The target is a response regulator transcription factor from Pseudomonadota, possibly a single domain of it: MQGDTGPAETGAHEEAPSLLSPREKEVLALITKGFTTVEVARMLDLSHFTVRTFVRRIYSKLEVTSKAEAIYEARTLGLLNS

The starting antibody Fv, numbered sequentially along each chain, is: VH: EVQLQQSGPVLVKPGASVKISCKASGYSFYLDAVHWVRQSNGKSLEWIGRIVPVFDLISYKHNFKDKASLTVDKSSSTAYMELHSLTSEDSAVYYCARGYQAYWGQGTTLTVSS VL: QAVVTQESALTTSPGETVTLTCRSSTGADFDGISINWVQEKPDHLFTGLIAGISNRYPGVPARFSGSLIGDKAALTITGAQTEDEAIYFCALDFDTILVFGGGTKLTVL

This is the structural model for those sequences.
């Protein structure tokens, strides 16, 4: 992802465009809670390959290369609720 | 052995709500999604939604989001689906299914009749 | 809205190889789509067969295999048996939403 945080952090609610798809948000949430990609695959009924593909897409969209960096950027952008 | 035991058949009047149970045994209930599906007379299968017990992580088919409410009781390894504002169009056989390895419950027949 | 399409009916004979297909109206890219195959036998007996593209569940006979053929998911039965006469559903997961196909009635004569 290039540039700044997503739009509108003021609580306007209706026009923040989603950086991540619903599935990407689910995968990110589970990864940040400490589940392995194998566990995530089992929970979401996906292949392990598919989950790894989602992780790559998430990291690309967040412009990060590590899990720790991904958690930090996701919290900064308001993509996590924990 | 993996088993999903559903509650028995239900006959109710239009406008009622019902709660169908799905008791799981033979596996760790914590991680595996529970899917809910219905089969109406003469129709294919309709997916209603799923719940992953560890976080109450829920997805609904759009047309069921106001019809169904999915919950779990982790202590009893039981998933529940509550169906609201029932009409005769909701008469069907309802199934729970474990997402992983796709074990299915025996089905719960719901009849909505005036 | 995604529509999942299957053959309505197929006929085969014991010992023959038959392939059932499953196609999405919205795309051929199965990367990120979970593919599930489920068998319905008489008395509403549902059994999961395949998850992902080709992952056969434990206890499912080896004659059942899953694959991709072009823009379709495929379930192949190599050496069909009379007990394989059933209705076969595919279900595709589109970004947290599961959609069933209409099912294929397989007759084994």
């Amino acid at each position: 992802m290039q540039g700044d945080t997503g739009p509108a952090e003021t609580g306007a609610h209706e026009e923040a465009p989603s950086l991540l798809s619903p599935r990407e948000k689910e995968v990110l949430a589970l990864i940040t809670k400490g589940f392995t990609t194998v566990e995530v695959a089992r929970m979401l009924d996906l292949s392990h390959f598919t989950v790894r593909t989602f992780v790559r897409r998430i990291y690309s969209k967040l412009e990060v290369t590590s899990k720790a960096e991904a958690i930090y950027e996701a919290r900064t952008l308001g993509l996590l609720n924990s | 052995e993996v088993q999903l035991q559903q509650s028995g058949p239900v006959l109710v009047k239009p406008g009622a709500s019902v709660k169908i149970s799905c008791k799981a045994s033979g596996y760790s209930f914590y991680l595996d999604a529970v899917h809910w599906v219905r089969q109406s007379n003469g129709k294919s299968l309709e997916w209603i939604g799923r719940i992953v017990p560890v976080f109450d992580l829920i997805s609904y088919k759009h047309n069921f989001k106001d019809k169904a409410s999915l919950t779990v009781d982790k202590s009893s390894s039981t998933a529940y689906m509550e169906l609201h504002s029932l009409t005769s169009e909701d008469s069907a056989v309802y199934y729970c299914a474990r997402g992983y390895q796709a074990y299915w419950g025996q089905g719960t027949t719901l009849t909505v009749s005036s | 809205q995604a529509v999942v399409t299957q053959e309505s009916a197929l006929t085969t004979s014991p010992g023959e190889t038959v392939t059932l297909t499953c196609r999405s109206s919205t795309g051929a890219d199965f990367d990120g789509i979970s593919i599930n195959w489920v068998q319905e036998k008489p008395d509403h007996l549902f059994t999961g067969l395949i998850a992902g593209i080709s992952n056969r569940y434990p206890g499912v006979p080896a004659r059942f295999s899953g694959s991709l053929i072009g823009d379709k998911a495929a379930l192949t039965i190599t050496g069909a048996q009379t007990e394989d006469e059933a209705i076969y559903f595919c279900a595709l997961d589109f970004d947290t939403i599961l959609v069933f196909g209409g099912g294929t009635k397989l007759t084994v004569l």

All structures here are models, and whether a change strengthens, weakens or maintains binding is computed rather than measured.

The mutant heavy R50I scores below the starting design, which remains the template. In CDR-H2, R50 forms a salt bridge with target E26, although it also lies near the like charge of target R23. Isoleucine cannot pair with E26, and the mutant has no reliable modelled pose. The salt bridge probably outweighs any repulsion.

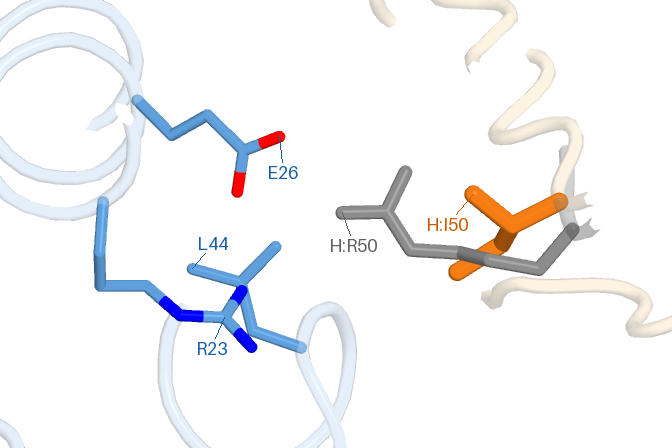
Heavy R50I overlaid on the template's pose near target R23, E26 and L44, with the old side chain gray, the new one orange and target residues blue. These views use one predicted model apiece and draw its polar contacts as dashes; a bond that most other predictions lack is treated as absent in the text.

Heavy L31G with light G32I/S34E ranks far higher and becomes the template. In CDR-L1, G32 only grazes the target, whereas I32 lies against target T53, F54 and R57. Light S34 hydrogen-bonds to the backbone of target D45; the longer E34 rests against target L46 and S47 and hydrogen-bonds to the S47 backbone and to T50. Heavy G31 gives up most of the leucine's contact with target M43, and light D31 loses its salt bridge with target R57. The new light-chain contacts plausibly outweigh these losses, but the substitutions' shares cannot be separated.

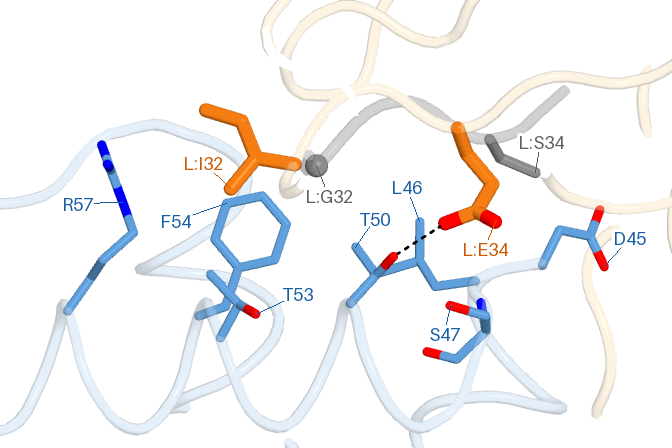
Light S34E and G32I with target D45, L46, S47, T50, T53, F54 and R57.

Heavy F55Y/Y100L with light E34D is predicted to bind much more weakly. In the template, heavy F55 lies against target A29, L30 and K33, and heavy Y100 in CDR-H3 contacts target D45 through S47. The mutant cannot be placed with confidence, so its contacts offer no explanation. One possibility is that light D34, a carbon shorter than glutamate, falls short of target S47 and T50.

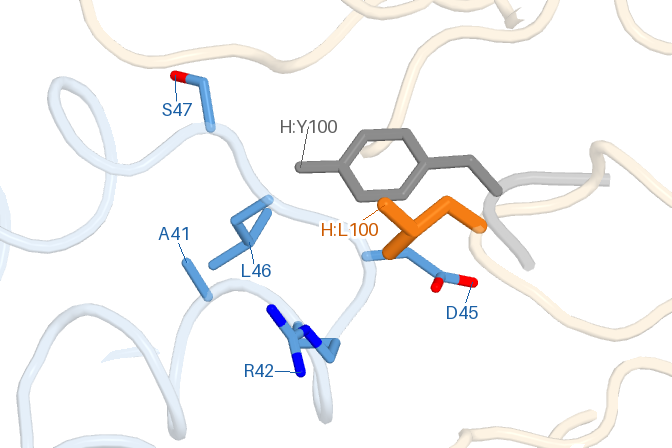
Heavy Y100L overlaid on the template's pose near target A41, R42, D45, L46 and S47.

Heavy Y30T/D32Y scores above the template and replaces it. Both positions are in CDR-H1. Y30 has no lasting contact, and T30 merely brushes target M43. D32, originally paired with target R42, has only a glancing contact by this stage, whereas Y32 settles against that arginine. An aromatic ring suits arginine's flat charged end and aliphatic stem, which may compensate for contacts lost by heavy V52 and Y100.

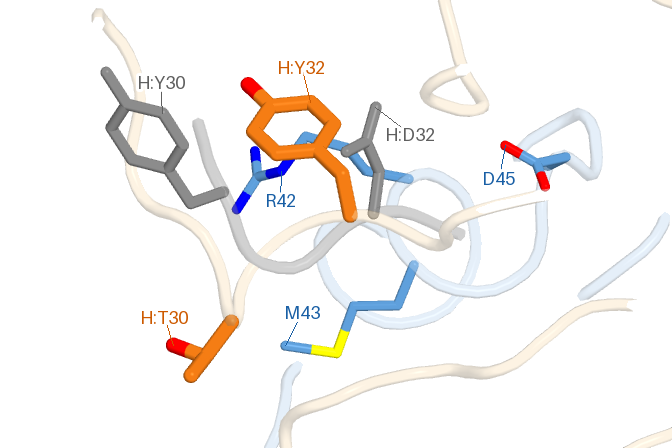
Heavy D32Y and Y30T with target R42, M43 and D45.

Heavy G99S is predicted to be harmful and is dropped. This CDR-H3 glycine hardly reaches target D45, while serine lies against it and hydrogen-bonds to the backbone of target R42. These added contacts do not explain the decline; perhaps the loop needs glycine's backbone freedom.

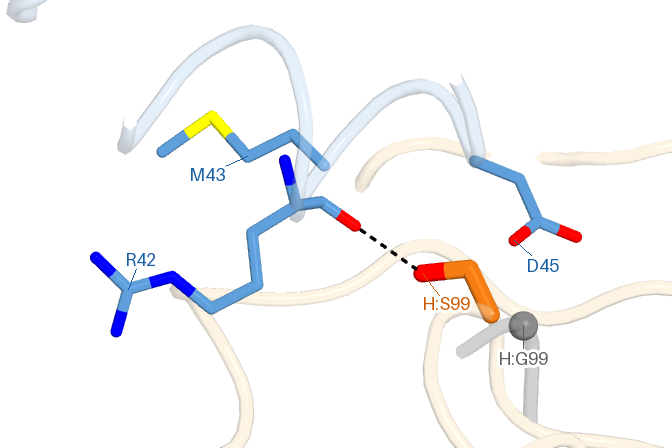
Heavy G99S with target R42, M43 and D45.

Heavy F55L is predicted to bind more tightly and is carried forward. Leucine meets the same target residues as phenylalanine, A29, L30 and K33, so no new partner accounts for the gain. A smaller, branched hydrophobic side chain may simply fit this helical surface better than a rigid ring.

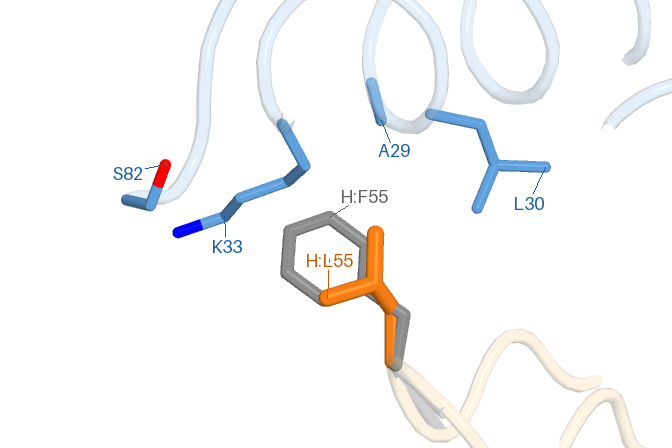
Heavy F55L with target A29, L30, K33 and S82.

Heavy S28T/V54A/Y100T ranks level with the template, which is kept. Heavy position 28 makes no sustained contact in either form, and A54 still meets target F35 and M43, as valine does. Heavy T100 trades the tyrosine's contact with target R42 for one with D45, while keeping its backbone hydrogen bond to D45. The smaller side chains appear to be tolerated.

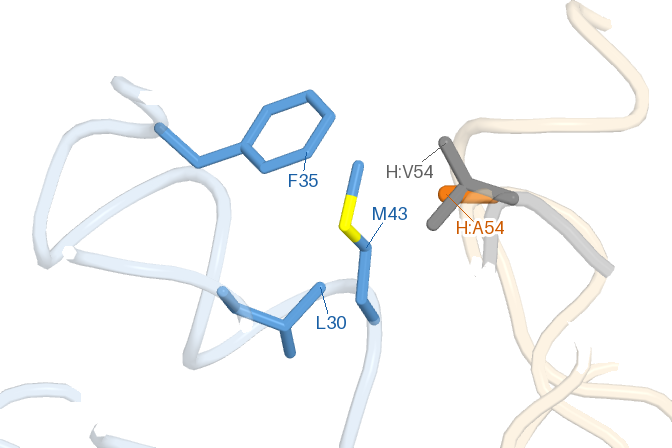
Heavy V54A with target L30, F35 and M43.

Light D31N/D95P scores below the template. Light position 31 only skims target F49 and T50 before and after. In CDR-L3, however, D95 rests against target P22 and hydrogen-bonds to S21 and the R23 backbone, while proline merely lies against R23. Aspartate is well suited to capping the start of a helix, as found here, and losing those bonds is the likelier cause.

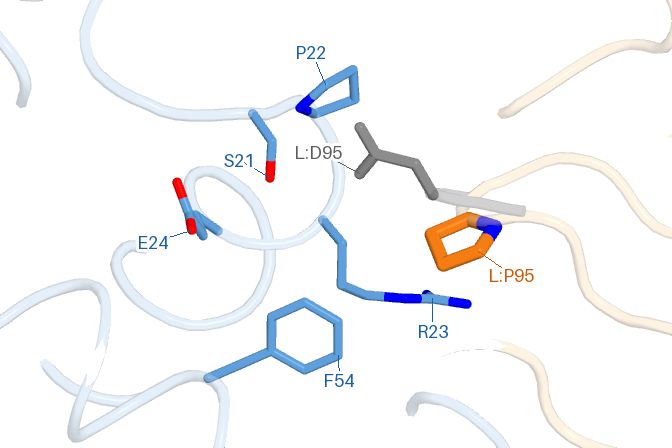
Light D95P with target S21, P22, R23, E24 and F54.

Heavy H35R with light E34V/T96Q ranks far lower. Heavy R35 turns a hydrogen bond with target D45 into a salt bridge. Light Q96 keeps the threonine's contacts with target P22 and R23 and adds hydrogen bonds to E26 and the P22 backbone. Light V34, though, retains only target L46, losing the hydrogen bonds to S47 and T50. That loss may dominate, although the bulkier arginine or glutamine could also fit poorly.

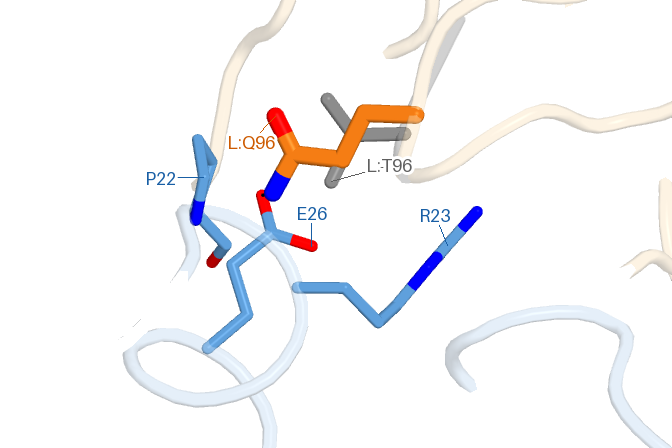
Light T96Q with target P22, R23 and E26.

Heavy Y100T on its own is predicted to be harmless, with no gain to displace the template. Tyrosine lies against target R42 and makes a backbone hydrogen bond to D45; threonine here simply rests against D45. The ring seems dispensable in this template.

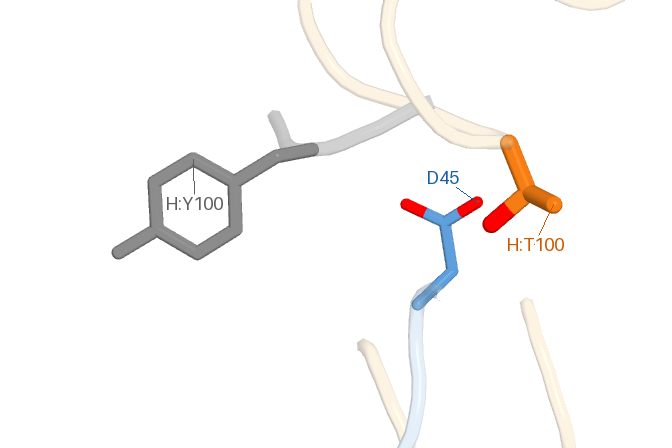
Heavy Y100T beside target D45, with the template overlaid on the mutant's pose.

Light D31T scores about the same as the template and is not adopted. Aspartate skirts target F49, T50 and T53, whereas threonine makes firmer contact with F49. With the earlier salt bridge to target R57 already gone, the charge appears to matter little.

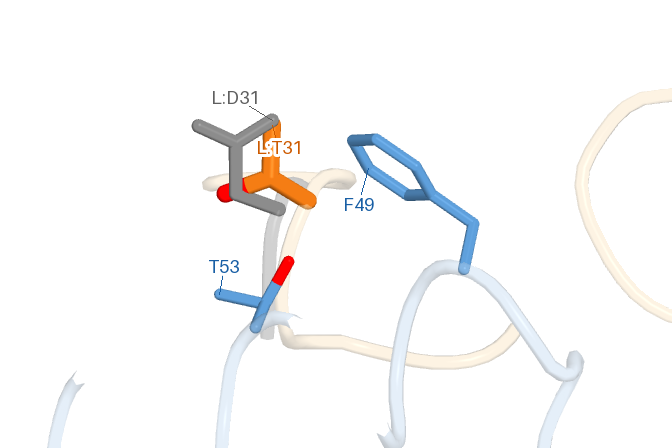
Light D31T with target F49 and T53.

Heavy V54K with light D29E is predicted to bind more weakly. Light position 29 has no consistent target contact with either acid. Heavy K54 meets target F35 and M43 just as valine does, but brings a charge to a hydrophobic patch. Partly burying that charge is a plausible cost, consistent with the tolerance of alanine here.

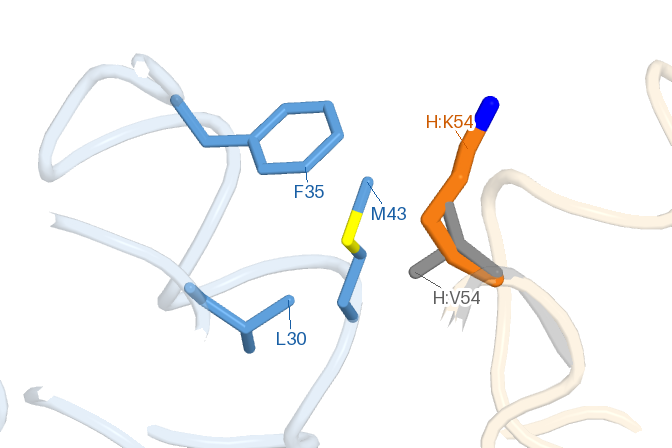
Heavy V54K with target L30, F35 and M43.

Heavy Y32Q/L55A with light T96L scores far below the template. Heavy Q32 still lies against target R42, but without an aromatic face, and light L96 keeps the contacts with target P22 and R23. The clearest loss is at heavy A55, which lets go of target A29 and K33 and scarcely reaches L30. Alanine is probably too small, though the other substitutions may contribute.

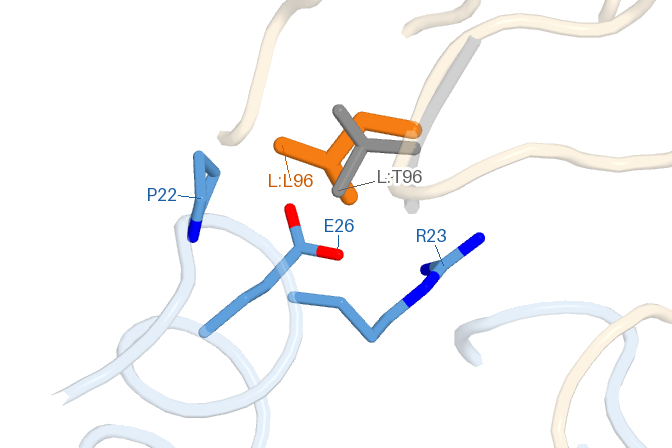
Light T96L with target P22, R23 and E26.

Heavy R50L with light E34Y ranks much lower. The template uses heavy R50 for its salt bridge with target E26, and light E34 for hydrogen bonds to target S47 and T50. No dependable pose emerges for the mutant. Leucine cannot form the salt bridge and tyrosine is a bulky stand-in for a carboxylate, so either could be responsible.

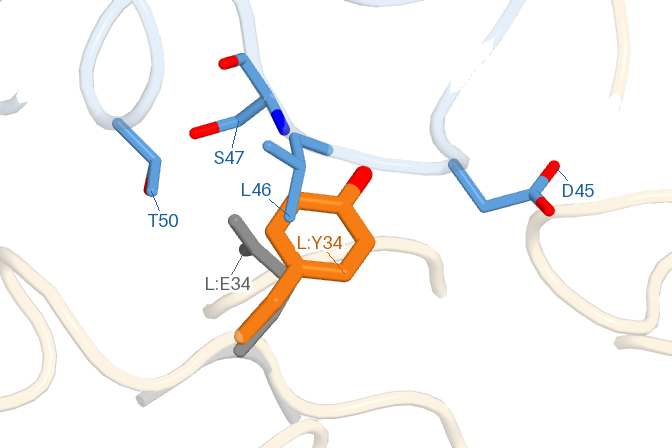
Light E34Y overlaid on the template's pose near target D45, L46, S47 and T50.

Heavy L55Y with light D93G/D95S is predicted to be very harmful. Heavy Y55 keeps the contacts with target A29, L30 and K33, but restores a ring where leucine outscores phenylalanine. Light G93 abandons the salt bridge with target R23, and light S95 keeps a hydrogen bond to R23 while losing S21 and P22. Removing both acids beside this arginine probably accounts for much of the decline.

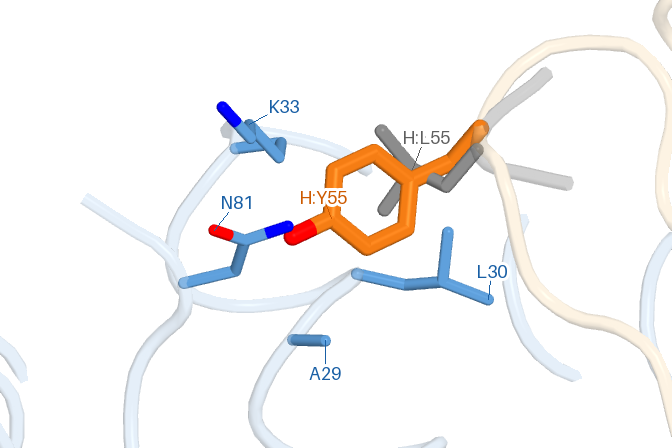
Heavy L55Y with target A29, L30, K33 and N81.

Heavy Y32D, a return to the starting residue, scores far below the template. Aspartate forms a salt bridge with target R42 in place of the tyrosine's close packing, and elsewhere heavy L57 loses contact with target L30. This lone substitution shows how much the template's ranking depends on Y32. Covering the arginine with a ring may be worth more than a charge pair that must compete with water.

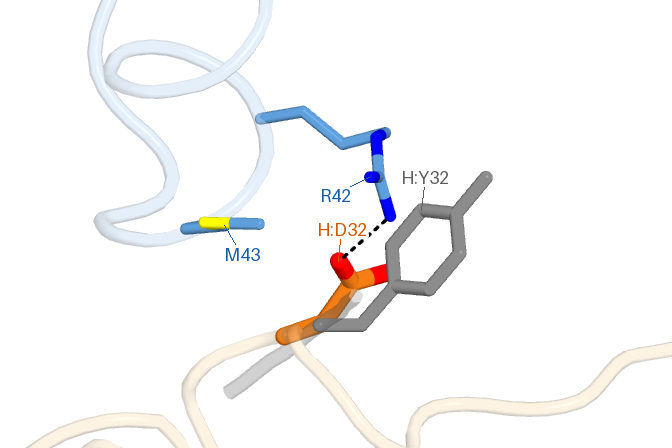
Heavy Y32D with target R42 and M43.

The best design carries heavy Y30T/L31G/D32Y/F55L and light G32I/S34E. It ranks far higher than the start, and its interface is modelled with confidence: VH: EVQLQQSGPVLVKPGASVKISCKASGYSFTGYAVHWVRQSNGKSLEWIGRIVPVLDLISYKHNFKDKASLTVDKSSSTAYMELHSLTSEDSAVYYCARGYQAYWGQGTTLTVSS VL: QAVVTQESALTTSPGETVTLTCRSSTGADFDIIEINWVQEKPDHLFTGLIAGISNRYPGVPARFSGSLIGDKAALTITGAQTEDEAIYFCALDFDTILVFGGGTKLTVL

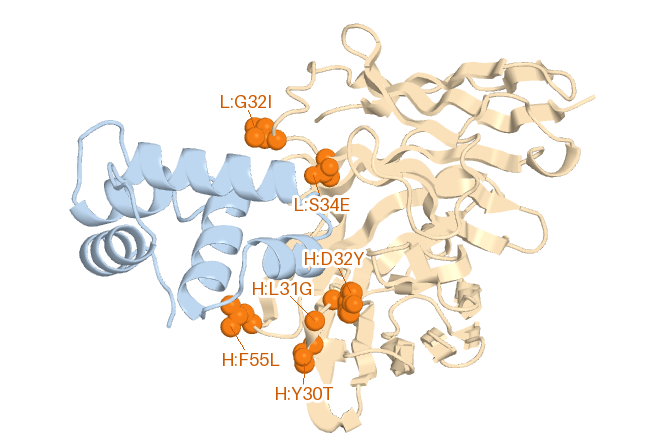
The final complex, with the target pale blue, the binder pale orange and side chains that differ from the start shown as orange spheres.

Against this target, the predictions favor hydrophobic and aromatic packing alongside well-placed polar groups. On the heavy chain, that means Y32 against target R42, R50 paired with target E26, and a mid-sized aliphatic residue such as L55 against target A29, L30 and K33. A small nonpolar residue suits heavy position 54, beside target F35 and M43, and glycine is preferred to serine at heavy 99. Heavy H35 supplies a hydrogen bond to target D45.

On the light chain, the favored design has I32 against target F54 and R57, E34 reaching target S47 and T50, and D93 and D95 engaging target S21 through R23, though this evidence comes from combined substitutions. Heavy 100 and light 31 each tolerate threonine. The predictions argue against charge at heavy 54, aspartate at heavy 32, and losing heavy R50 or the acids at light 34, 93 and 95. They also caution that a new hydrogen bond or salt bridge need not mean a higher-ranking design.